The starting design is an antibody Fv that sits against a lysine-rich loop and a neighbouring helix in the POTRA domain of chloroplastic TOC75-3 from Arabidopsis thaliana. No affinity has been measured for any design here, and all structures and outcomes are predictions.

The target sequence is: DEEQSPDWDSHGLPANIVVQLNKLSGFKKYKVSDIMFFDRRRQTTIGTEDSFFEMVSIRPGGVYTKAQLQKELETLATCGMFEKVDLEGKTKPDGTLGVTISFAES

The starting design is: VH: EVQLVQSGAEVKKPGSSVKVSCKASGYTSTDGYMHWVRQAPGQGLEWIGEIDLEDGETKYNQKFKDRATLTVDKSTSTAYMELSSLRSEDTAVYYCARLDSSSPGEPRIVWGQGTLVTVSS VL: DIQMTQSPSSVSASVGDRVTITCKASQSVYDELAWYQQKPGKSPKLLIYKADSLQSGVPSRFSDSGSGTDFTLTISSLQPEDFATYFCQQAFSDPFTFGGGTKVEIK

Backbone model:
């Protein structure tokens, strides 16, 4: 469909990332309250003790900008291990950000 | 209704410092950044830096990092920008700006009214 | 630093004309682009922030398009109140740099 760099979507992200970061603002920082990993092939979540958690530098309690979140996810998308990687950030009532990383291994 | 109200205009001599205040009202949270921007007469806008309103952590445009100091007083909801070693080219209108996310799904960036700083000998 | 190149620097147009202003970033800023309107002696006013959705309260004649590095602000039918200077700003990575501005003059 697109000829611009085959690894990028219309938002300037690698094509194997589906990102819902468009609801976040670059003008603020986000404190991450929790991180969930979802294996789309097994339709199950992965706990923080799993080796996938060690691959991600985003941590509960950490404070990140939108740009930092996008760069971290670009690293995941370009490492070659995943066919698809999605990130979803949901703002909680206490102002913190819940992060869900959904993936399909290659 | 959210507002950013800045201190009044200042006339300064070269080599001195100026401290501009920016008082926030109407916000329901202290998260986010206060950004500082300036505009020299007849020129474009220039980002100076930002300060985290909760913990006071700062980032600066490299051009200003040796001369600019951003602070916040949470008890008064007031942010400050101090610029030292003033030169004539620092003559500008200085603005504070902050994201207003009180309306879900439609973030708005609120600007202060501006503070004219004139540096003249 | 991410450089924002805005063009044209000025345009003179008649009421009812379509005006197009472009802004190019030196590297991808994803969707983190803001468009401002500034009238003489006033602080900038945000018109559009992020992506292609029109913000409420902005007249429907204003629209934007683009992502990554190339962005366009369009005024579909210029009105007398649109006489102003327009700036883009990337909000992806500090310093959050601005374009040089486009002065829109009505003939």

Numbering is sequential along each chain. Binder residues carry the prefix VH or VL, and all others belong to the target.

Phe27, in the target loop, lies among VH Leu99, VH Ile109, VL Tyr49, VL Gln89 and VL Ala91. Nearby, Lys29 rests against VH Tyr33 and forms salt bridges with VH Asp52 and VH Glu57. On the helix, Lys66 pairs with VL Asp31 and VL Glu32, the latter also hydrogen bonding to the backbone of Gly26. VL Phe92 covers Ala67 and Gln70, while VL Tyr30 meets Gln70 and hydrogen bonds to Glu74. Each trial edits the best design so far, called the parent sequence, and is compared with it.

Trial 1 changes VH His35 to Val in CDR-H1, and predicted affinity falls. The histidine only grazes Phe27, and the variant cannot be placed reliably on the target, so the contacts leave the loss unexplained.

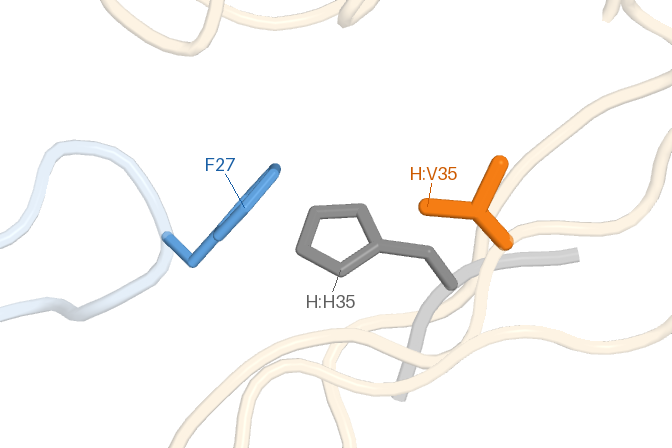
VH His35 to Val is shown beside Phe27, with the old side chain in gray, the new one in orange and the target in blue. Only one of the repeated predictions is pictured each time, with dashes for its possible hydrogen bonds; the discussion ignores those that don't recur across predictions.

In trial 2, VL Ala91 to Gln in CDR-L3 ranks worse. The alanine's methyl group lies against Phe27, and no dependable binding pose emerges with glutamine. A longer, polar side chain probably crowds the space that the ring occupies.

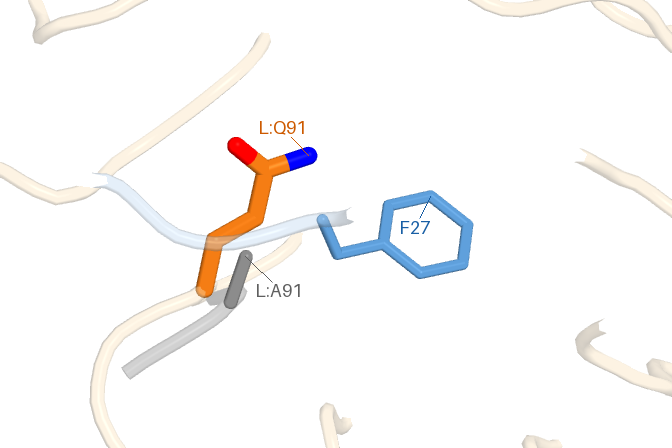
VL Ala91 to Gln appears with Phe27, the old binder overlaid on the new pose.

Trial 3 combines VH Tyr33 to Thr in CDR-H1 with VH Pro104 to Asp and VH Pro107 to Val in CDR-H3, and comes out slightly ahead in the prediction. VH Thr33 gives up the tyrosine's packing against Lys29 and just reaches Phe27. Neither proline has a lasting target contact; VH Asp104 has none either, and VH Val107 brushes Ser25. Removing the prolines may let the loop settle differently, but no edit can be credited separately. All three enter the parent sequence.

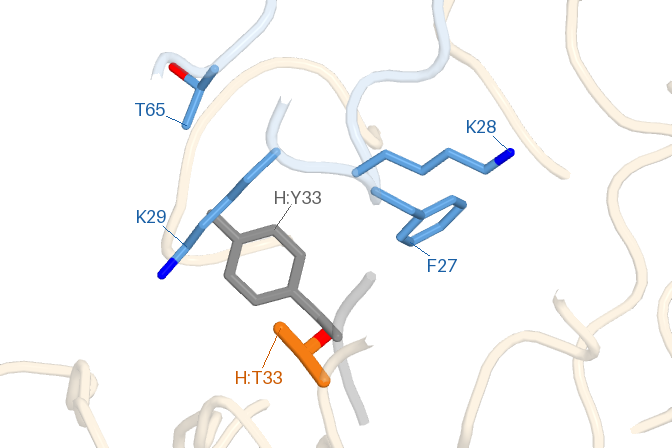
VH Tyr33 to Thr is drawn with Phe27, Lys28, Lys29 and Thr65.

With VH Glu54 to Gly in CDR-H2, trial 4 leaves predicted affinity about level. Neither residue engages the target steadily. Elsewhere, VH Asp104 gains a salt bridge to Lys28 and a hydrogen bond to Thr91, and VH Ser103 a backbone hydrogen bond to Lys28. These additions bring no net advantage, and the edit is not kept.

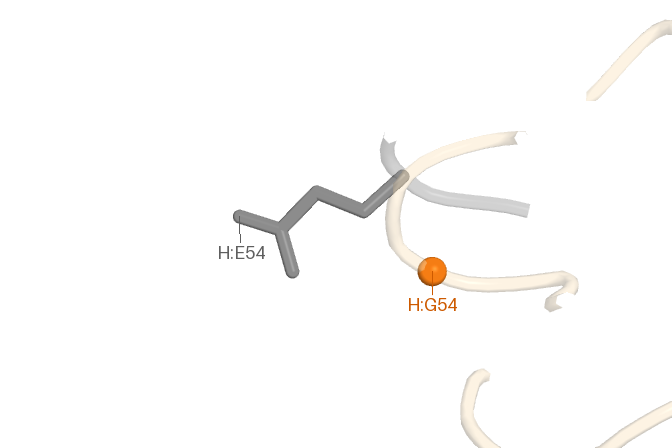
VH Glu54 to Gly is shown with no target residue close enough to draw.

Trial 5 makes the edits VL Glu32 to Ser in CDR-L1 and VL Phe92 to Leu and VL Phe96 to His in CDR-L3. It scores far below the parent sequence and has no reliable pose. Serine cannot reproduce the glutamate's salt bridge with Lys66, leucine offers less flat surface to Ala67 and Gln70, and histidine is a more polar neighbour for Phe27. Any of these could contribute.

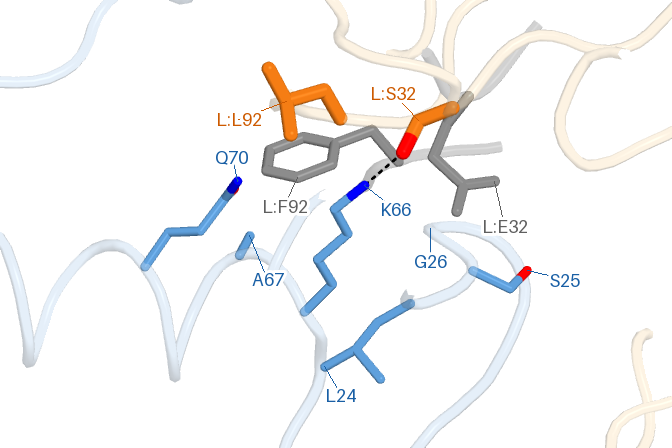
VL Glu32 to Ser and VL Phe92 to Leu appear with Gly26, Lys66, Ala67 and Gln70.

Trial 6 pairs VH Glu54 to Gly with VH Ser101 to Thr in CDR-H3, and predicted affinity rises. VH Gly54 still makes no steady contact, but VH Thr101 packs against Lys28, where the serine has no regular partner. In addition, VH His35 closes on Phe27, VH Asp55 pairs with Lys29, and the backbones of VH Gly105 and Lys23 hydrogen bond. Since the glycine edit alone is neutral, the threonine is the likelier cause, perhaps because its extra methyl group suits the hydrocarbon stem of the lysine. Both edits are carried forward.

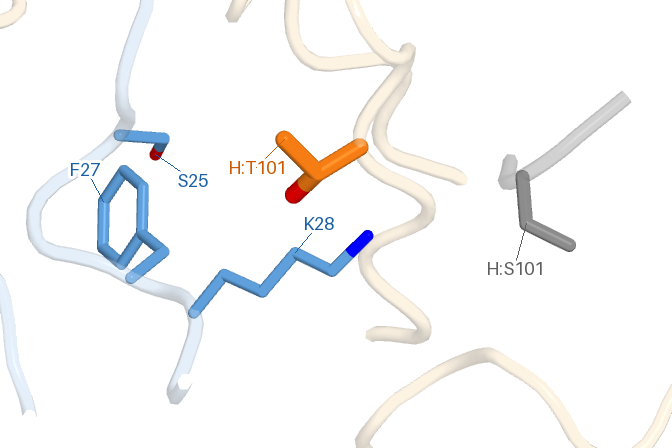
VH Ser101 to Thr is shown with Ser25, Phe27 and Lys28, the old binder superposed on the new pose.

In trial 7, VH Glu57 to Tyr in CDR-H2 together with VH Asp104 to Tyr ranks about the same as the parent sequence. VH Tyr57 replaces a salt bridge to Lys29 with a glancing contact, and VH Asp52 and VH Asp55 lose their bridges too. VH Tyr104 skims Lys23 as the aspartate does, while VH Ser103 gains packing against Thr91. Either the charge pairs at Lys29 are dispensable or something offsets their loss. Neither edit is retained.

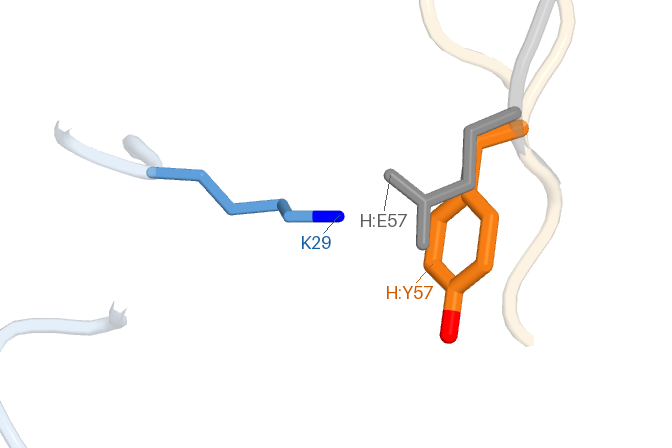
VH Glu57 to Tyr is drawn beside Lys29.

Trial 8 changes VH Leu99 to Phe in CDR-H3, and the variant is expected to be a far weaker binder. Leucine sits directly against Phe27, whereas the phenylalanine variant finds no convincing placement. Both side chains are hydrophobic, which suggests that shape and size matter here.

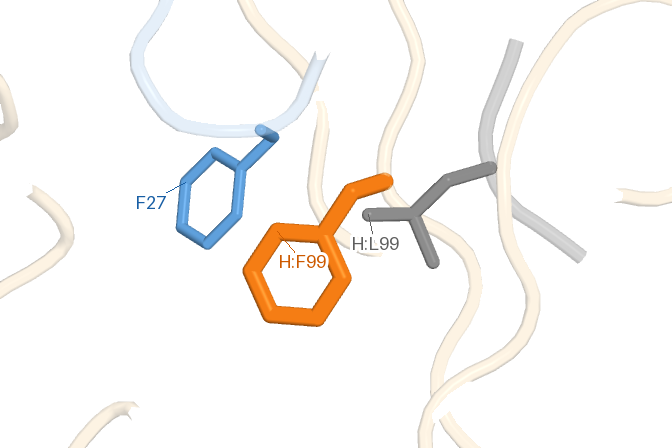
VH Leu99 to Phe appears next to Phe27.

Trial 9 joins VH Asp104 to Ser with VL Val29 to Ile in CDR-L1, and predicted affinity falls sharply. The serine loses a faint contact with Lys23, and neither VL side chain holds the target. Further away, VH Asp52, VH Asp55 and VH Glu57 all release Lys29, which now lies against the like-charged VH Lys59. Trial 7 tolerates losing those bridges, so repulsion or a shifted pose may matter more. The local contacts do not reveal which edit is responsible.

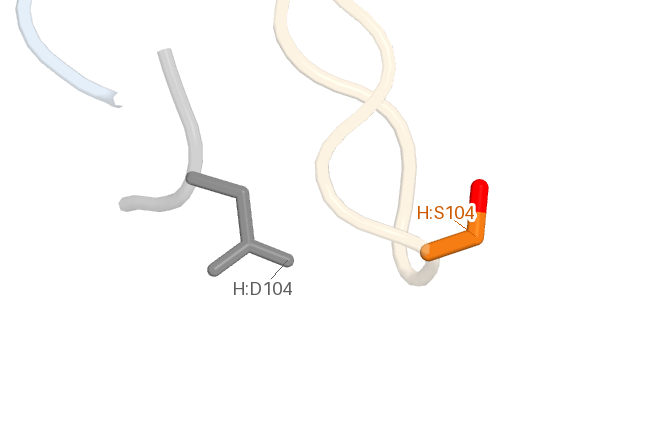
VH Asp104 to Ser is shown with the old binder overlaid on the new pose and no target residue within drawing range.

VL Phe92 to Ala, the only edit in trial 10, ranks far worse. The ring covers Ala67 and Gln70, while alanine scarcely reaches Ala67. VH contacts with Phe27, Lys28 and Lys29 are also lost, and new CDR-L1 contacts with Trp8 and Gly12 do not compensate. A broad side chain on the helix appears to steady the wider interface.

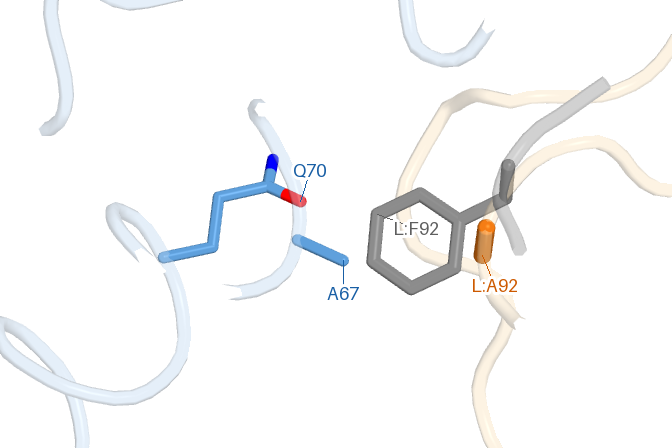
VL Phe92 to Ala is drawn with Ala67 and Gln70.

Trial 11 changes VH Arg108 to Lys in CDR-H3 and scores above the parent sequence. Both residues are positively charged and neither contacts the target consistently, so the contacts do not explain the gain. An effect on loop conformation is possible. The lysine is carried forward.

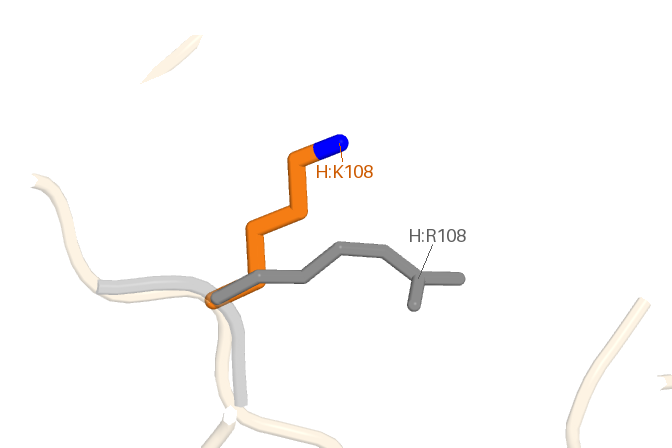
VH Arg108 to Lys appears without target residues, none being near enough to draw.

In trial 12, VH Gly105 to His with VH Val107 to Tyr comes out far behind in the prediction. In the parent sequence, the glycine bonds to the backbone of Lys23 and the valine now lies against Phe27; the variant has no trustworthy pose. Histidine may disfavour a backbone shape open to glycine, or tyrosine may be too large beside Phe27.

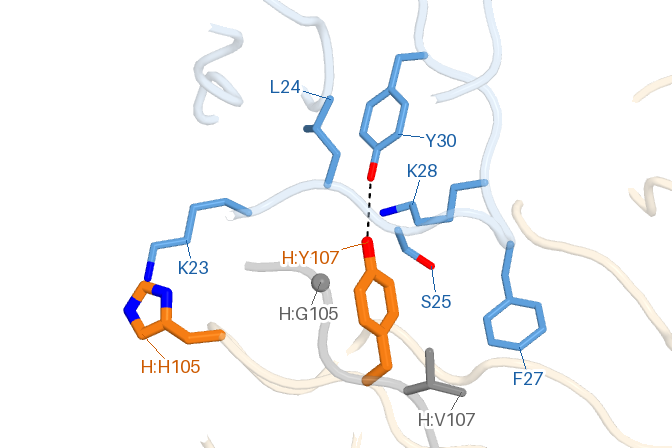
VH Gly105 to His and VH Val107 to Tyr are shown with Lys23, Ser25, Phe27 and Lys28.

Trial 13 changes VL Tyr30 to Gln in CDR-L1, giving what is expected to be a weaker binder. Glutamine keeps the packing against Gln70 and adds a hydrogen bond to it, but loses the tyrosine's contact with Leu13 and its bond to Glu74. The ring and its hydroxyl seem to span a distance that glutamine cannot.

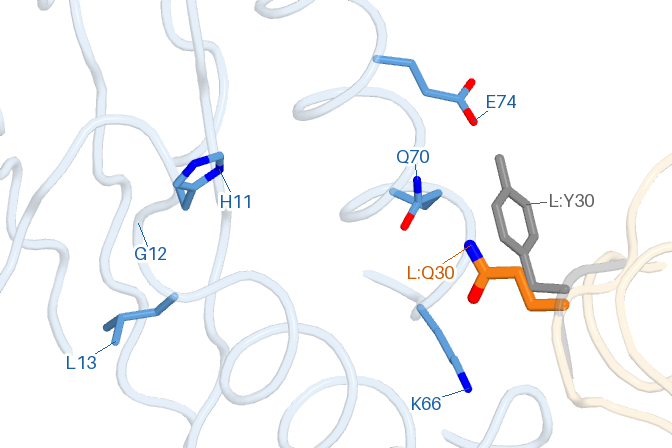
VL Tyr30 to Gln is drawn among Leu13, Lys66, Gln70 and Glu74.

When trial 14 combines VH Gly105 to Ser with VL Glu32 to Ala, predicted affinity falls steeply. No pose is well defined. Alanine lacks the carboxylate that links Lys66 and the Gly26 backbone, and serine may disturb the loop where it bonds to Lys23. The two effects cannot be separated.

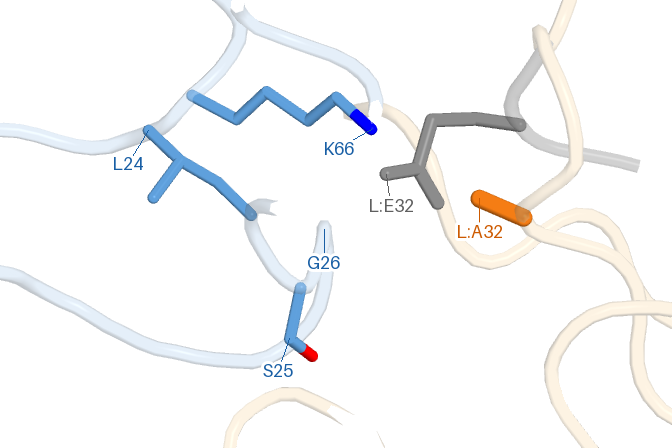
VL Glu32 to Ala appears with Leu24, Ser25, Gly26 and Lys66.

Trial 15 introduces VL Tyr30 to His, VL Glu32 to Gln and VL Ala91 to Ser, and ranks far worse. Its placement is uncertain, so only the old contacts offer clues. Histidine has less reach towards Glu74, glutamine has no charge to pair with Lys66, and serine puts a hydroxyl where alanine meets Phe27. Modest chemical changes may thus add up across the interface.

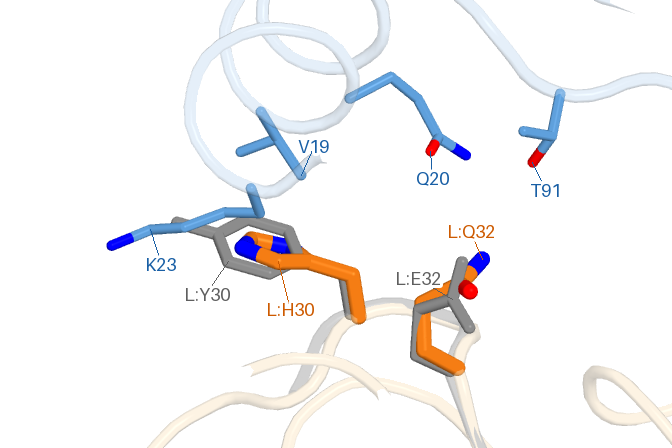
VL Tyr30 to His and VL Glu32 to Gln are shown with Val19, Gln20, Lys23 and Thr91, the old binder superposed on the new pose.

In trial 16, VH Asp104 to Trp scores below the parent sequence. The aspartate brushes Lys23, and the much larger tryptophan only skims Lys23 and Thr91. CDR-L1 gains contacts with Trp8, while VL Ser67 leaves His11. The indole probably finds too little surface to bury itself against.

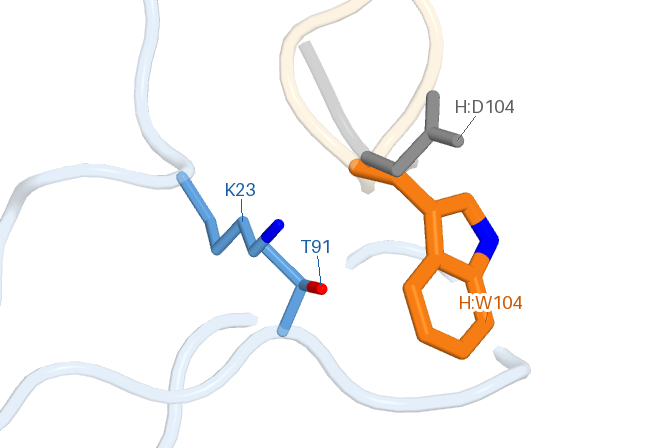
VH Asp104 to Trp is drawn with Lys23 and Thr91.

Trial 17 couples VH Leu99 to Ile with the framework edit VL Tyr49 to Ile, and comes out far behind in the prediction. VH Ile99 still packs against Phe27, but VL Ile49 hardly reaches that ring and loses the tyrosine's packing and hydrogen bond at Ser25. The backbone bond to Lys23 also disappears, as do the bridges from VH Asp52 and VH Asp55 to Lys29. The contacts point towards the lost tyrosine, although neither edit is tested alone.

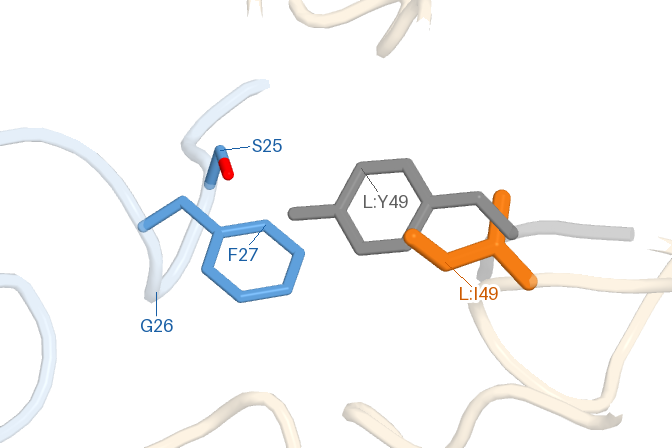
VL Tyr49 to Ile appears beside Ser25, Gly26 and Phe27.

Trial 18 changes VH Lys59 to Asn in CDR-H2, VL Glu32 to Tyr, and VL Gln89 to Leu in CDR-L3, and the result is expected to be a far weaker binder. The lysine only grazes Thr65, whereas the glutamate holds Ser25, Gly26 and Lys66 and the glutamine borders Phe27. The variant cannot be positioned with confidence. Exchanging an acid for a bulky neutral ring beside Lys66 is a plausible cause, but the other edits may share in it.

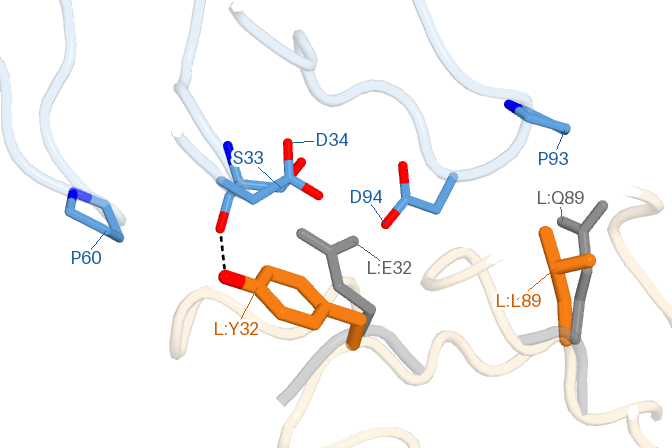
VL Glu32 to Tyr and VL Gln89 to Leu are shown with target residues Ser33, Asp34, Pro60, Pro93 and Asp94, the old binder overlaid on the new pose.

The best design overall is that of trial 11: VH: EVQLVQSGAEVKKPGSSVKVSCKASGYTSTDGTMHWVRQAPGQGLEWIGEIDLGDGETKYNQKFKDRATLTVDKSTSTAYMELSSLRSEDTAVYYCARLDTSSDGEVKIVWGQGTLVTVSS VL: DIQMTQSPSSVSASVGDRVTITCKASQSVYDELAWYQQKPGKSPKLLIYKADSLQSGVPSRFSDSGSGTDFTLTISSLQPEDFATYFCQQAFSDPFTFGGGTKVEIK

It carries VH Tyr33 to Thr, VH Glu54 to Gly, VH Ser101 to Thr, VH Pro104 to Asp, VH Pro107 to Val and VH Arg108 to Lys, with VL unchanged. It ranks far better than the starting design, and its interface is predicted with moderate confidence.

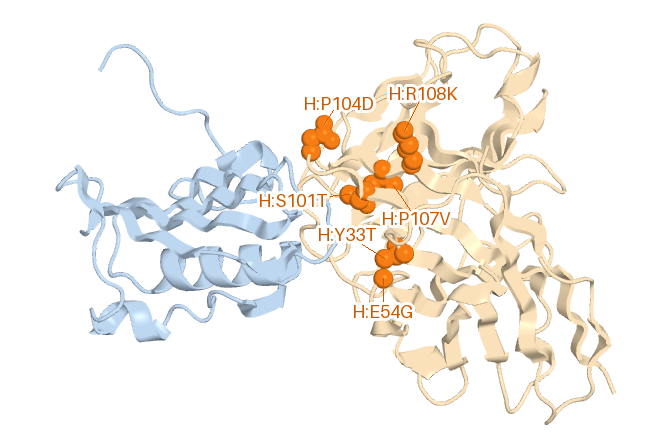
The whole final complex is shown with the target in pale blue, the binder in pale orange and the side chains that differ from the start as orange spheres.

Against this target, the predictions favour a close-fitting, largely hydrophobic pocket for Phe27. It is lined by VH His35, VH Leu99, VH Val107, VL Tyr49, VL Gln89, VL Ala91 and VL Phe96, and single edits argue against enlarging VL Ala91 or VH Leu99, or reducing VH His35 to valine. Along the helix they favour aromatic side chains, with VL Phe92 over Ala67 and Gln70 and VL Tyr30 reaching from Leu13 to Glu74. An acid appears to suit the site between Lys66 and Gly26, since every variant lacking VL Glu32 ranks far worse, although each carries other edits. The same caution applies to keeping VL Tyr49 at Ser25 and VH Gly105 at Lys23.

The acids of CDR-H2 complement Lys29, but their salt bridges can be lost without a predicted penalty, and keeping positive charge away from that lysine may matter more. The room for predicted improvement seems to lie mainly in modest edits to CDR-H3, such as a threonine against Lys28. The changes to avoid are those that crowd the Phe27 pocket, strip aromatic cover from the helix or remove the glutamate facing Lys66.